A phenylalanine with an arginine for a neighbor marks one loop of this binding site, which is built mostly of loops. The target is a redoxin domain-containing protein from Chloroflexota, possibly just one domain of it.

Target sequence: MQINQPAPDFELPDLEGSLHRLSDHRGRIVIVNFWSAECPHSERADGLILDWLQRWGERVELLSIASNRNDSAQSVEEASRNRSMPGVLMDADHVVADLYEAITTPHVFVIDGDGILRYRGAVDDVTFRQRTATRFFLEEAVDALLEGRSPALTETRAYGCAIVREI

Starting minibinder, 79 residues: NRAERLRRRIRRIARRVRRYLEENGLTRRSRRRFGYLALYNILEDIAETARTEEQLEAGLEYLQEEFARVGLHFDPDDQ

The two are predicted to dock like this:
């Protein structure tokens, strides 16, 4: 999977069993956000992403995906409600996490309106030592695309809670 | 000094994680590689950003938590 190439398509159920397909969102920028109910790094990212989505409006769609082996349907429902994160999709078999080569929560992928992968990596430059962001990589990439430009930075190192697939 | 010893431990752990990734293949069918890649990113972040003994110790503690999360046991003192 490469920057400036088609992002792999997928279809996943939400908590109510309704199916959501990446390719149904053509015409909009899509953020694929690997997300976890019991991860403080994922929770911190929710706040930033939700604020940005209010500004971006209908031009940007969020698909948050719970792929961690330890994320039960109950824990995902409780956390998504408590964190105001709508429509979390269930990747219980880790197939989409494998397809995207996702390694942590958060790990975000920005896909343009033509289905082309334009950014992957971290939400911001916060690390275990640096608790205050100085750059917001996800925001920069989406804003560039909304302005008709290519993102200046297309890949960063993902940090967070490791996505546990199998032992 | 103590900070330098801690930095050497982190580098040693990073080399073992990288060796595992090289030896076990990075094919789509090897799901364990993703846990090791996540650990490698943490090791690199600590190596690039931690400066003080306290920061290095906190980095090692975080690393041990993530080793436990992925179900891997690494002896950081083992050569």
């Amino acid at each position: 999977m490469q920057i400036n190439q088609p992002a792999p398509d997928f279809e996943l159920p939400d908590l109510e069993g309704s199916l959501h397909r990446l390719s149904d969102h053509r015409g909009r920028i899509v953020i694929v956000n690997f997300w976890s109910a019991e991860c403080p790094h994922s929770e911190r990212a929710d706040g930033l992403i939700l604020d940005w989505l209010q500004r971006w409006g209908e031009r940007v769609e969020l698909l948050s995906i719970a792929s961690n082996r330890n994320d039960s349907a109950q824990s995902v429902e409780e956390a998504s409600r408590n964190r105001s994160m709508p429509g979390v999709l269930m990747d219980a078999d880790h197939v989409v996490a494998d397809l995207y080569e996702a390694i942590t929560t958060p790990h975000v992928f920005v896909i343009d309106g033509d289905g082309i992968l334009r950014y992957r990596g971290a939400v911001d430059d916060v690390t275990f030592r640096q608790r205050t962001a100085t750059r917001f990589f996800l925001e920069e990439a989406v804003d560039a695309l909304l302005e008709g430009r290519s993102p200046a930075l297309t890949e960063t190192r993902a940090y967070g809670c490791a996505i546990v697939r199998e032992i | 000094n103590r900070a330098e010893r801690l930095r050497r431990r982190i580098r040693r752990i990073a080399r073992r994680v990288r060796r595992y990734l090289e030896e076990n293949g990075l094919t789509r069918r090897s799901r364990r590689r993703f846990g090791y890649l996540a650990l490698y990113n943490i090791l690199e972040d600590i190596a690039e950003t931690a400066r003080t003994e306290e920061q290095l110790e906190a980095g090692l503690e975080y690393l041990q938590e993530e080793f436990a999360r992925v179900g891997l046991h690494f002896d950081p003192d083992d050569q």

All structures and outcomes here are computed, and none is measured. Each step makes replacements in the incumbent, the best binder so far, and is judged against it.

What does p.Thr49Asn do in the binder's helix 2?

Result: Predicted binding is essentially unchanged, and the incumbent stays. Both small polar side chains rest against target Arg129, so the swap preserves the contact.

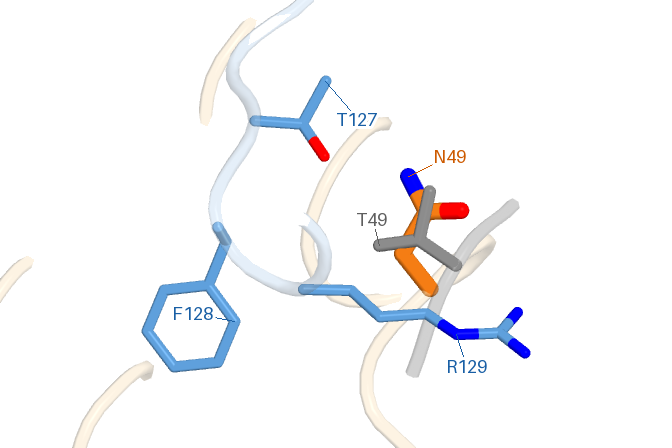
The p.Thr49Asn site with target Thr127, Phe128 and Arg129, showing the old side chain in gray, the new in orange and target residues in blue. Each close-up shows one of several predicted models, with close polar atoms joined by dashes; the discussion ignores those that don't recur across predictions.

How does p.Phe34Arg, also in helix 2, fare?

Result: Predicted affinity falls, and the replacement is dropped. Phenylalanine lies against target Asp98, Glu101, Ile103 and Arg165, whereas the arginine variant cannot be placed reliably. Despite the nearby acids, a flexible positive chain seems a poor substitute for a flat, nonpolar ring.

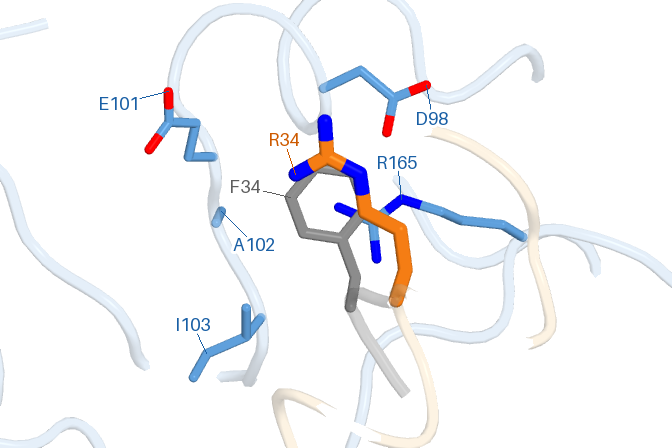
The p.Phe34Arg site with target Asp98, Glu101, Ala102, Ile103 and Arg165.

What follows from p.Arg28Gln in a binder loop?

Result: Predicted binding holds level, so the incumbent remains. Neither residue keeps a lasting contact with the target, which may be why the charge is dispensable.

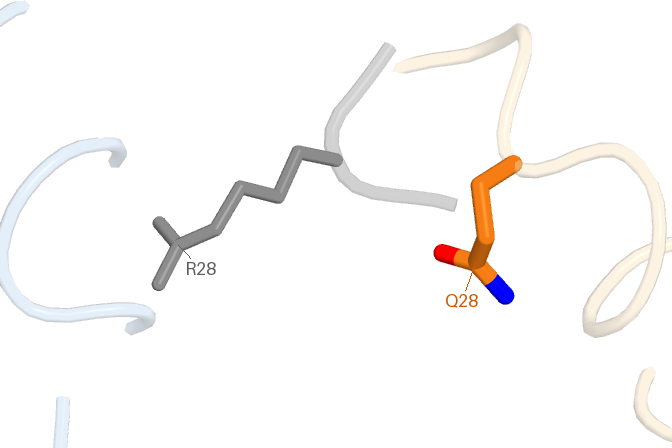
The p.Arg28Gln site, old binder overlaid on the new pose, with no target residue near enough to draw.

What happens with p.Phe34His?

Result: Predicted binding is reduced, and phenylalanine stays. Its packing again gives way to an uncertain pose. Histidine is aromatic but smaller and more polar, so both replacements at this position suggest a need for hydrophobic surface.

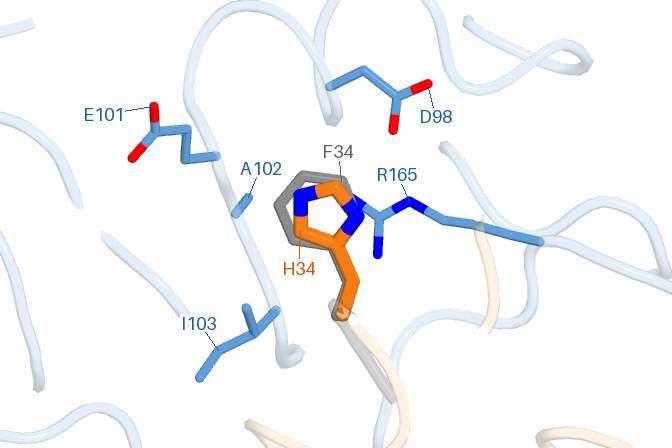
The p.Phe34His site with target Asp98, Glu101, Ala102, Ile103 and Arg165.

How does the loop charge reversal p.Arg32Glu turn out?

Result: Predicted affinity hardly moves, and the replacement is not kept. Arginine's hydrogen bond to the target Ile167 backbone disappears, as does binder Arg31's to the target Asp93 backbone. New contacts may compensate: binder Asp45 hydrogen-bonds to target Thr127, and binder Val70 meets target Ala162.

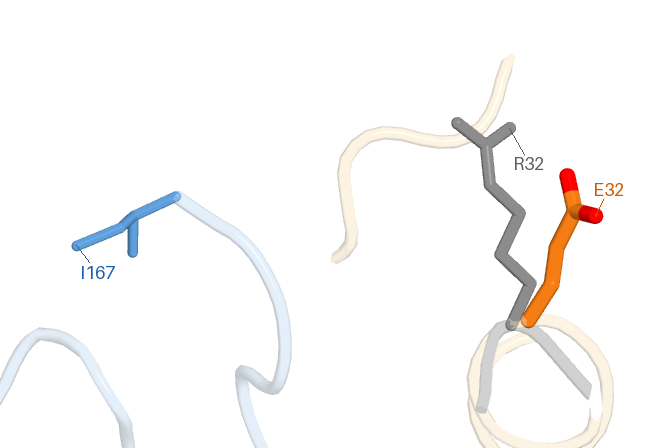
The p.Arg32Glu site with target Ile167.

What is the effect of p.Glu66Gln in helix 3?

Result: Predicted affinity rises sharply, making this the incumbent. Both residues hydrogen-bond to the target Ala162 backbone, but a neutral amide probably costs less to shield from water than a carboxylate. Binder Arg69 now bonds to that backbone too, and binder Ile42 reaches target Tyr159, although binder Arg31 releases target Asp93.

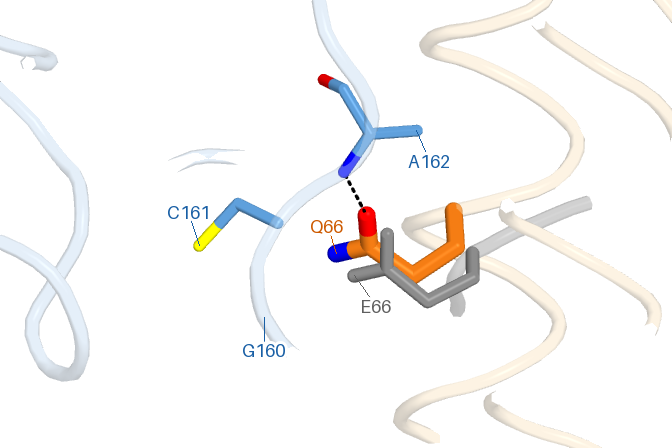
The p.Glu66Gln site with target Gly160, Cys161 and Ala162.

What do p.Tyr40Glu and p.Thr49Asn do together in helix 2?

Result: Predicted binding is improved, and both are carried forward. Position 40 makes no stable target contact before or after, while position 49 keeps target Arg129 and leaves Thr127. The pose shifts. Binder Arg32 gains a salt bridge to target Asp98 and a backbone hydrogen bond to target Arg165, whose like charge is close. Binder Phe34 slips off target Asp98, Glu101 and Ile103. The asparagine was neutral in an earlier background, but neither replacement is isolated in this one, so the credit goes to the pair.

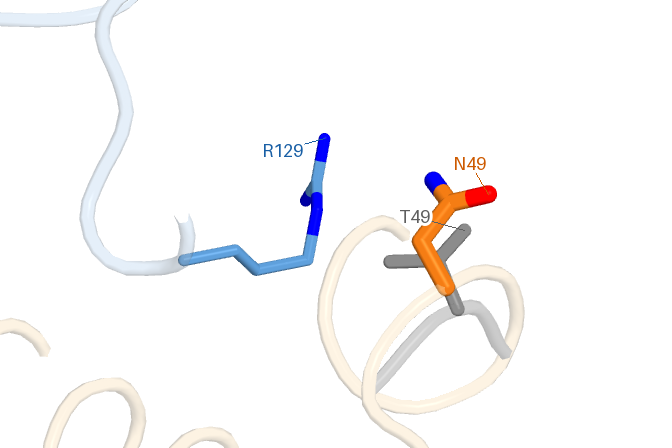
The p.Thr49Asn site with target Arg129, old binder overlaid on the new pose.

How does the binder respond to p.Arg29Asn in its loop?

Result: Predicted affinity rises, giving a new incumbent. Neither residue holds on to the target, so the effect is probably indirect. Binder Arg32 trades its salt bridge with target Asp98 for one with Glu166 and leaves Arg165, losing a hydrogen bond but escaping the like charge. Binder Phe34 returns to target Asp98.

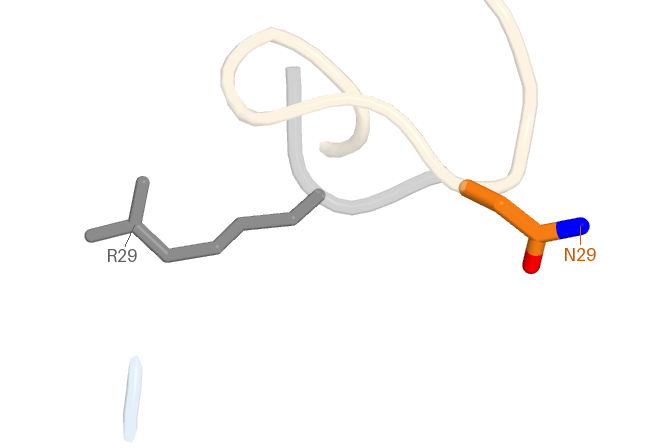
The p.Arg29Asn site, old binder overlaid on the new pose, with no target residue near enough to draw.

What comes of p.Glu48Asp in helix 2?

Result: Predicted affinity falls steeply, so glutamate stays. It forms a salt bridge with target Arg157, and aspartate, with the same charge but one methylene fewer, apparently cannot reach. Binder Asn41 also loses its hydrogen bond to that arginine and its packing against target Ile103. Fresh contacts from binder Arg31 and Phe34 do not make up the loss.

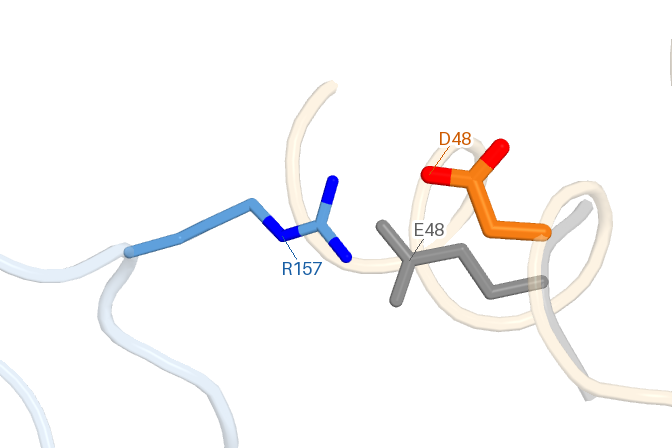
The p.Glu48Asp site with target Arg157, old binder overlaid on the new pose.

What does p.Gln55Asp do in helix 3?

Result: Predicted binding is about the same, and the incumbent stands. Aspartate keeps glutamine's packing against target Arg129 and adds a salt bridge, while binder Glu44 pairs with target Arg157. Such pairs may gain little because they compete with water.

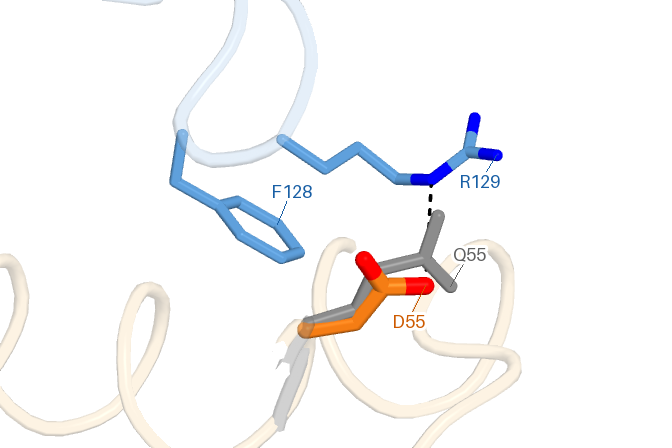
The p.Gln55Asp site with target Phe128 and Arg129.

How does p.Gly59Ala, further along helix 3, fare?

Result: Predicted binding is reduced, and glycine is retained. It only grazes target Phe128, whereas alanine presses against the ring, and binder Tyr62 loses its own contact there. Alanine usually suits helices, but here its methyl group seems to displace a more useful aromatic pairing.

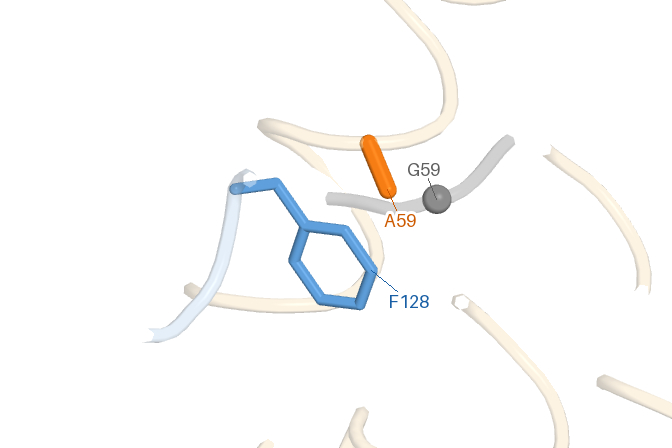
The p.Gly59Ala site with target Phe128.

What happens with p.Val70Phe in helix 3?

Result: Predicted binding is improved, and this design becomes the incumbent. Valine has no consistent target contact, while the larger ring reaches target Ala162 and Val164, plausibly burying their nonpolar surface. Binder Arg69 leaves target Val164 and hydrogen-bonds to Asn68. Binder Glu44 gains a salt bridge to target Arg157, and binder Arg32 loses its bridge to target Glu166.

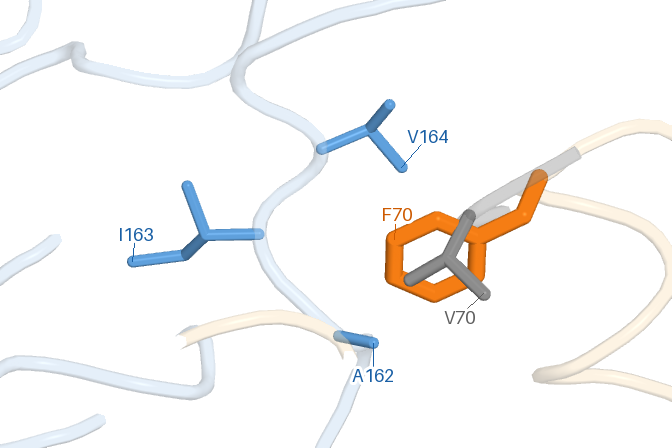
The p.Val70Phe site with target Ala162, Ile163 and Val164.

What follows from p.Glu61Arg in the same helix?

Result: Predicted affinity falls, and the replacement is discarded. Neither residue engages the target steadily, and binder Phe34 even gains packing with target Ile103. The contacts leave this loss unexplained.

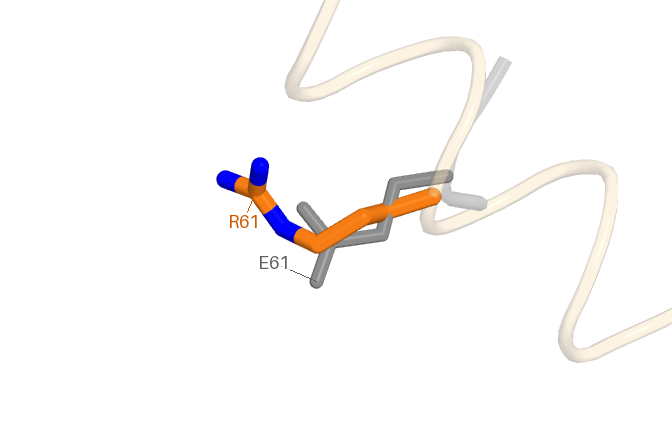
The p.Glu61Arg site, with no target residue near enough to draw.

How does p.Gln55Asp behave in the current incumbent?

Result: Predicted binding is effectively unchanged, so glutamine remains. Both residues lie against target Arg129, this time without a salt bridge. The backbone of binder Asn49 gains a hydrogen bond to that arginine, to no evident benefit.

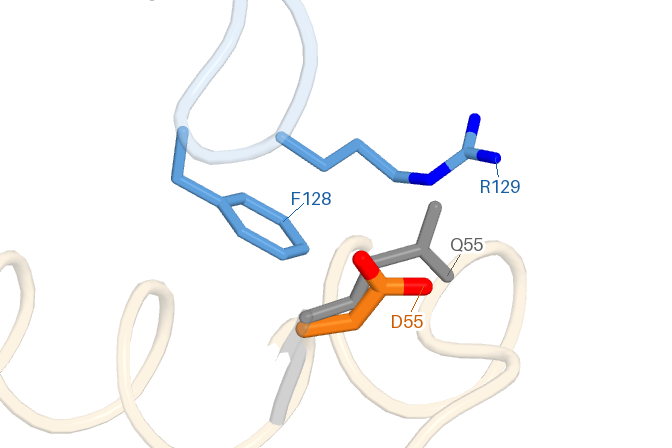
The p.Gln55Asp site with target Phe128 and Arg129.

What about p.Asp45Thr, in helix 2, combined with p.Gln55Asp?

Result: Predicted affinity stays roughly level, and neither is adopted. Threonine gives up aspartate's salt bridges to target Arg129 and Arg157, keeps target Phe128 and adds Tyr159. Binder Asp55 now bridges to target Arg129, while binder Glu44 loses its bridge to target Arg157. Since p.Gln55Asp alone is neutral, threonine appears tolerated, perhaps because new packing and the relocated charge cover the losses.

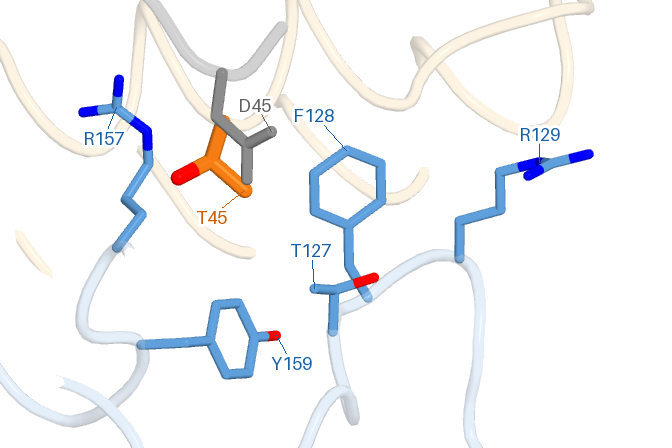
The p.Asp45Thr site with target Thr127, Phe128, Arg129, Arg157 and Tyr159.

The best design overall carries p.Arg29Asn, p.Tyr40Glu, p.Thr49Asn, p.Glu66Gln and p.Val70Phe. Its predicted binding is greatly improved over the start, and its interface is modelled with confidence.

Final sequence: NRAERLRRRIRRIARRVRRYLEENGLTRNSRRRFGYLALENILEDIAENARTEEQLEAGLEYLQEQFARFGLHFDPDDQ

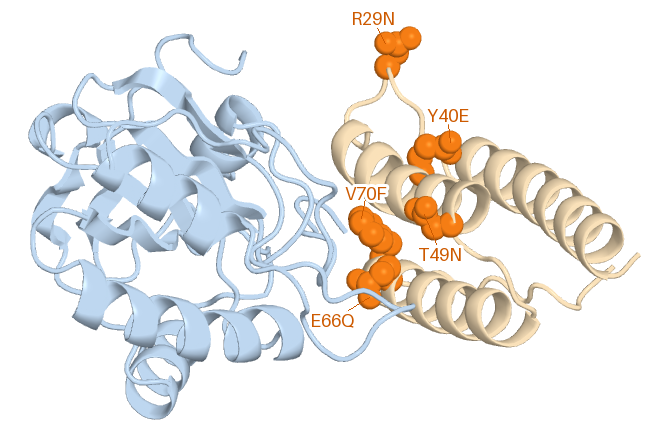
The whole final complex, target pale blue and binder pale orange, with side chains that differ from the start as orange spheres.

Against this target, the predictions favor a neutral amide at binder position 66 for the target Ala162 backbone, and a large hydrophobic ring at 70 to cover target Ala162 and Val164. They favor phenylalanine at 34, beside target Asp98, Glu101 and Arg165, and glutamate at 48, long enough to reach target Arg157. Glycine at 59 appears to leave room for binder Tyr62 against target Phe128. Binder Ala38, Asn41, Glu44, Ile46, Tyr62 and Arg69 also carry the modelled interface, though none is varied here.

The polar positions 45, 49 and 55, facing target Arg129, look more forgiving, and adding an acid at 55 brings no predicted gain. The predictions argue against arginine or histidine at 34, a shorter acid at 48, even a methyl group at 59 and, for unclear reasons, arginine at 61.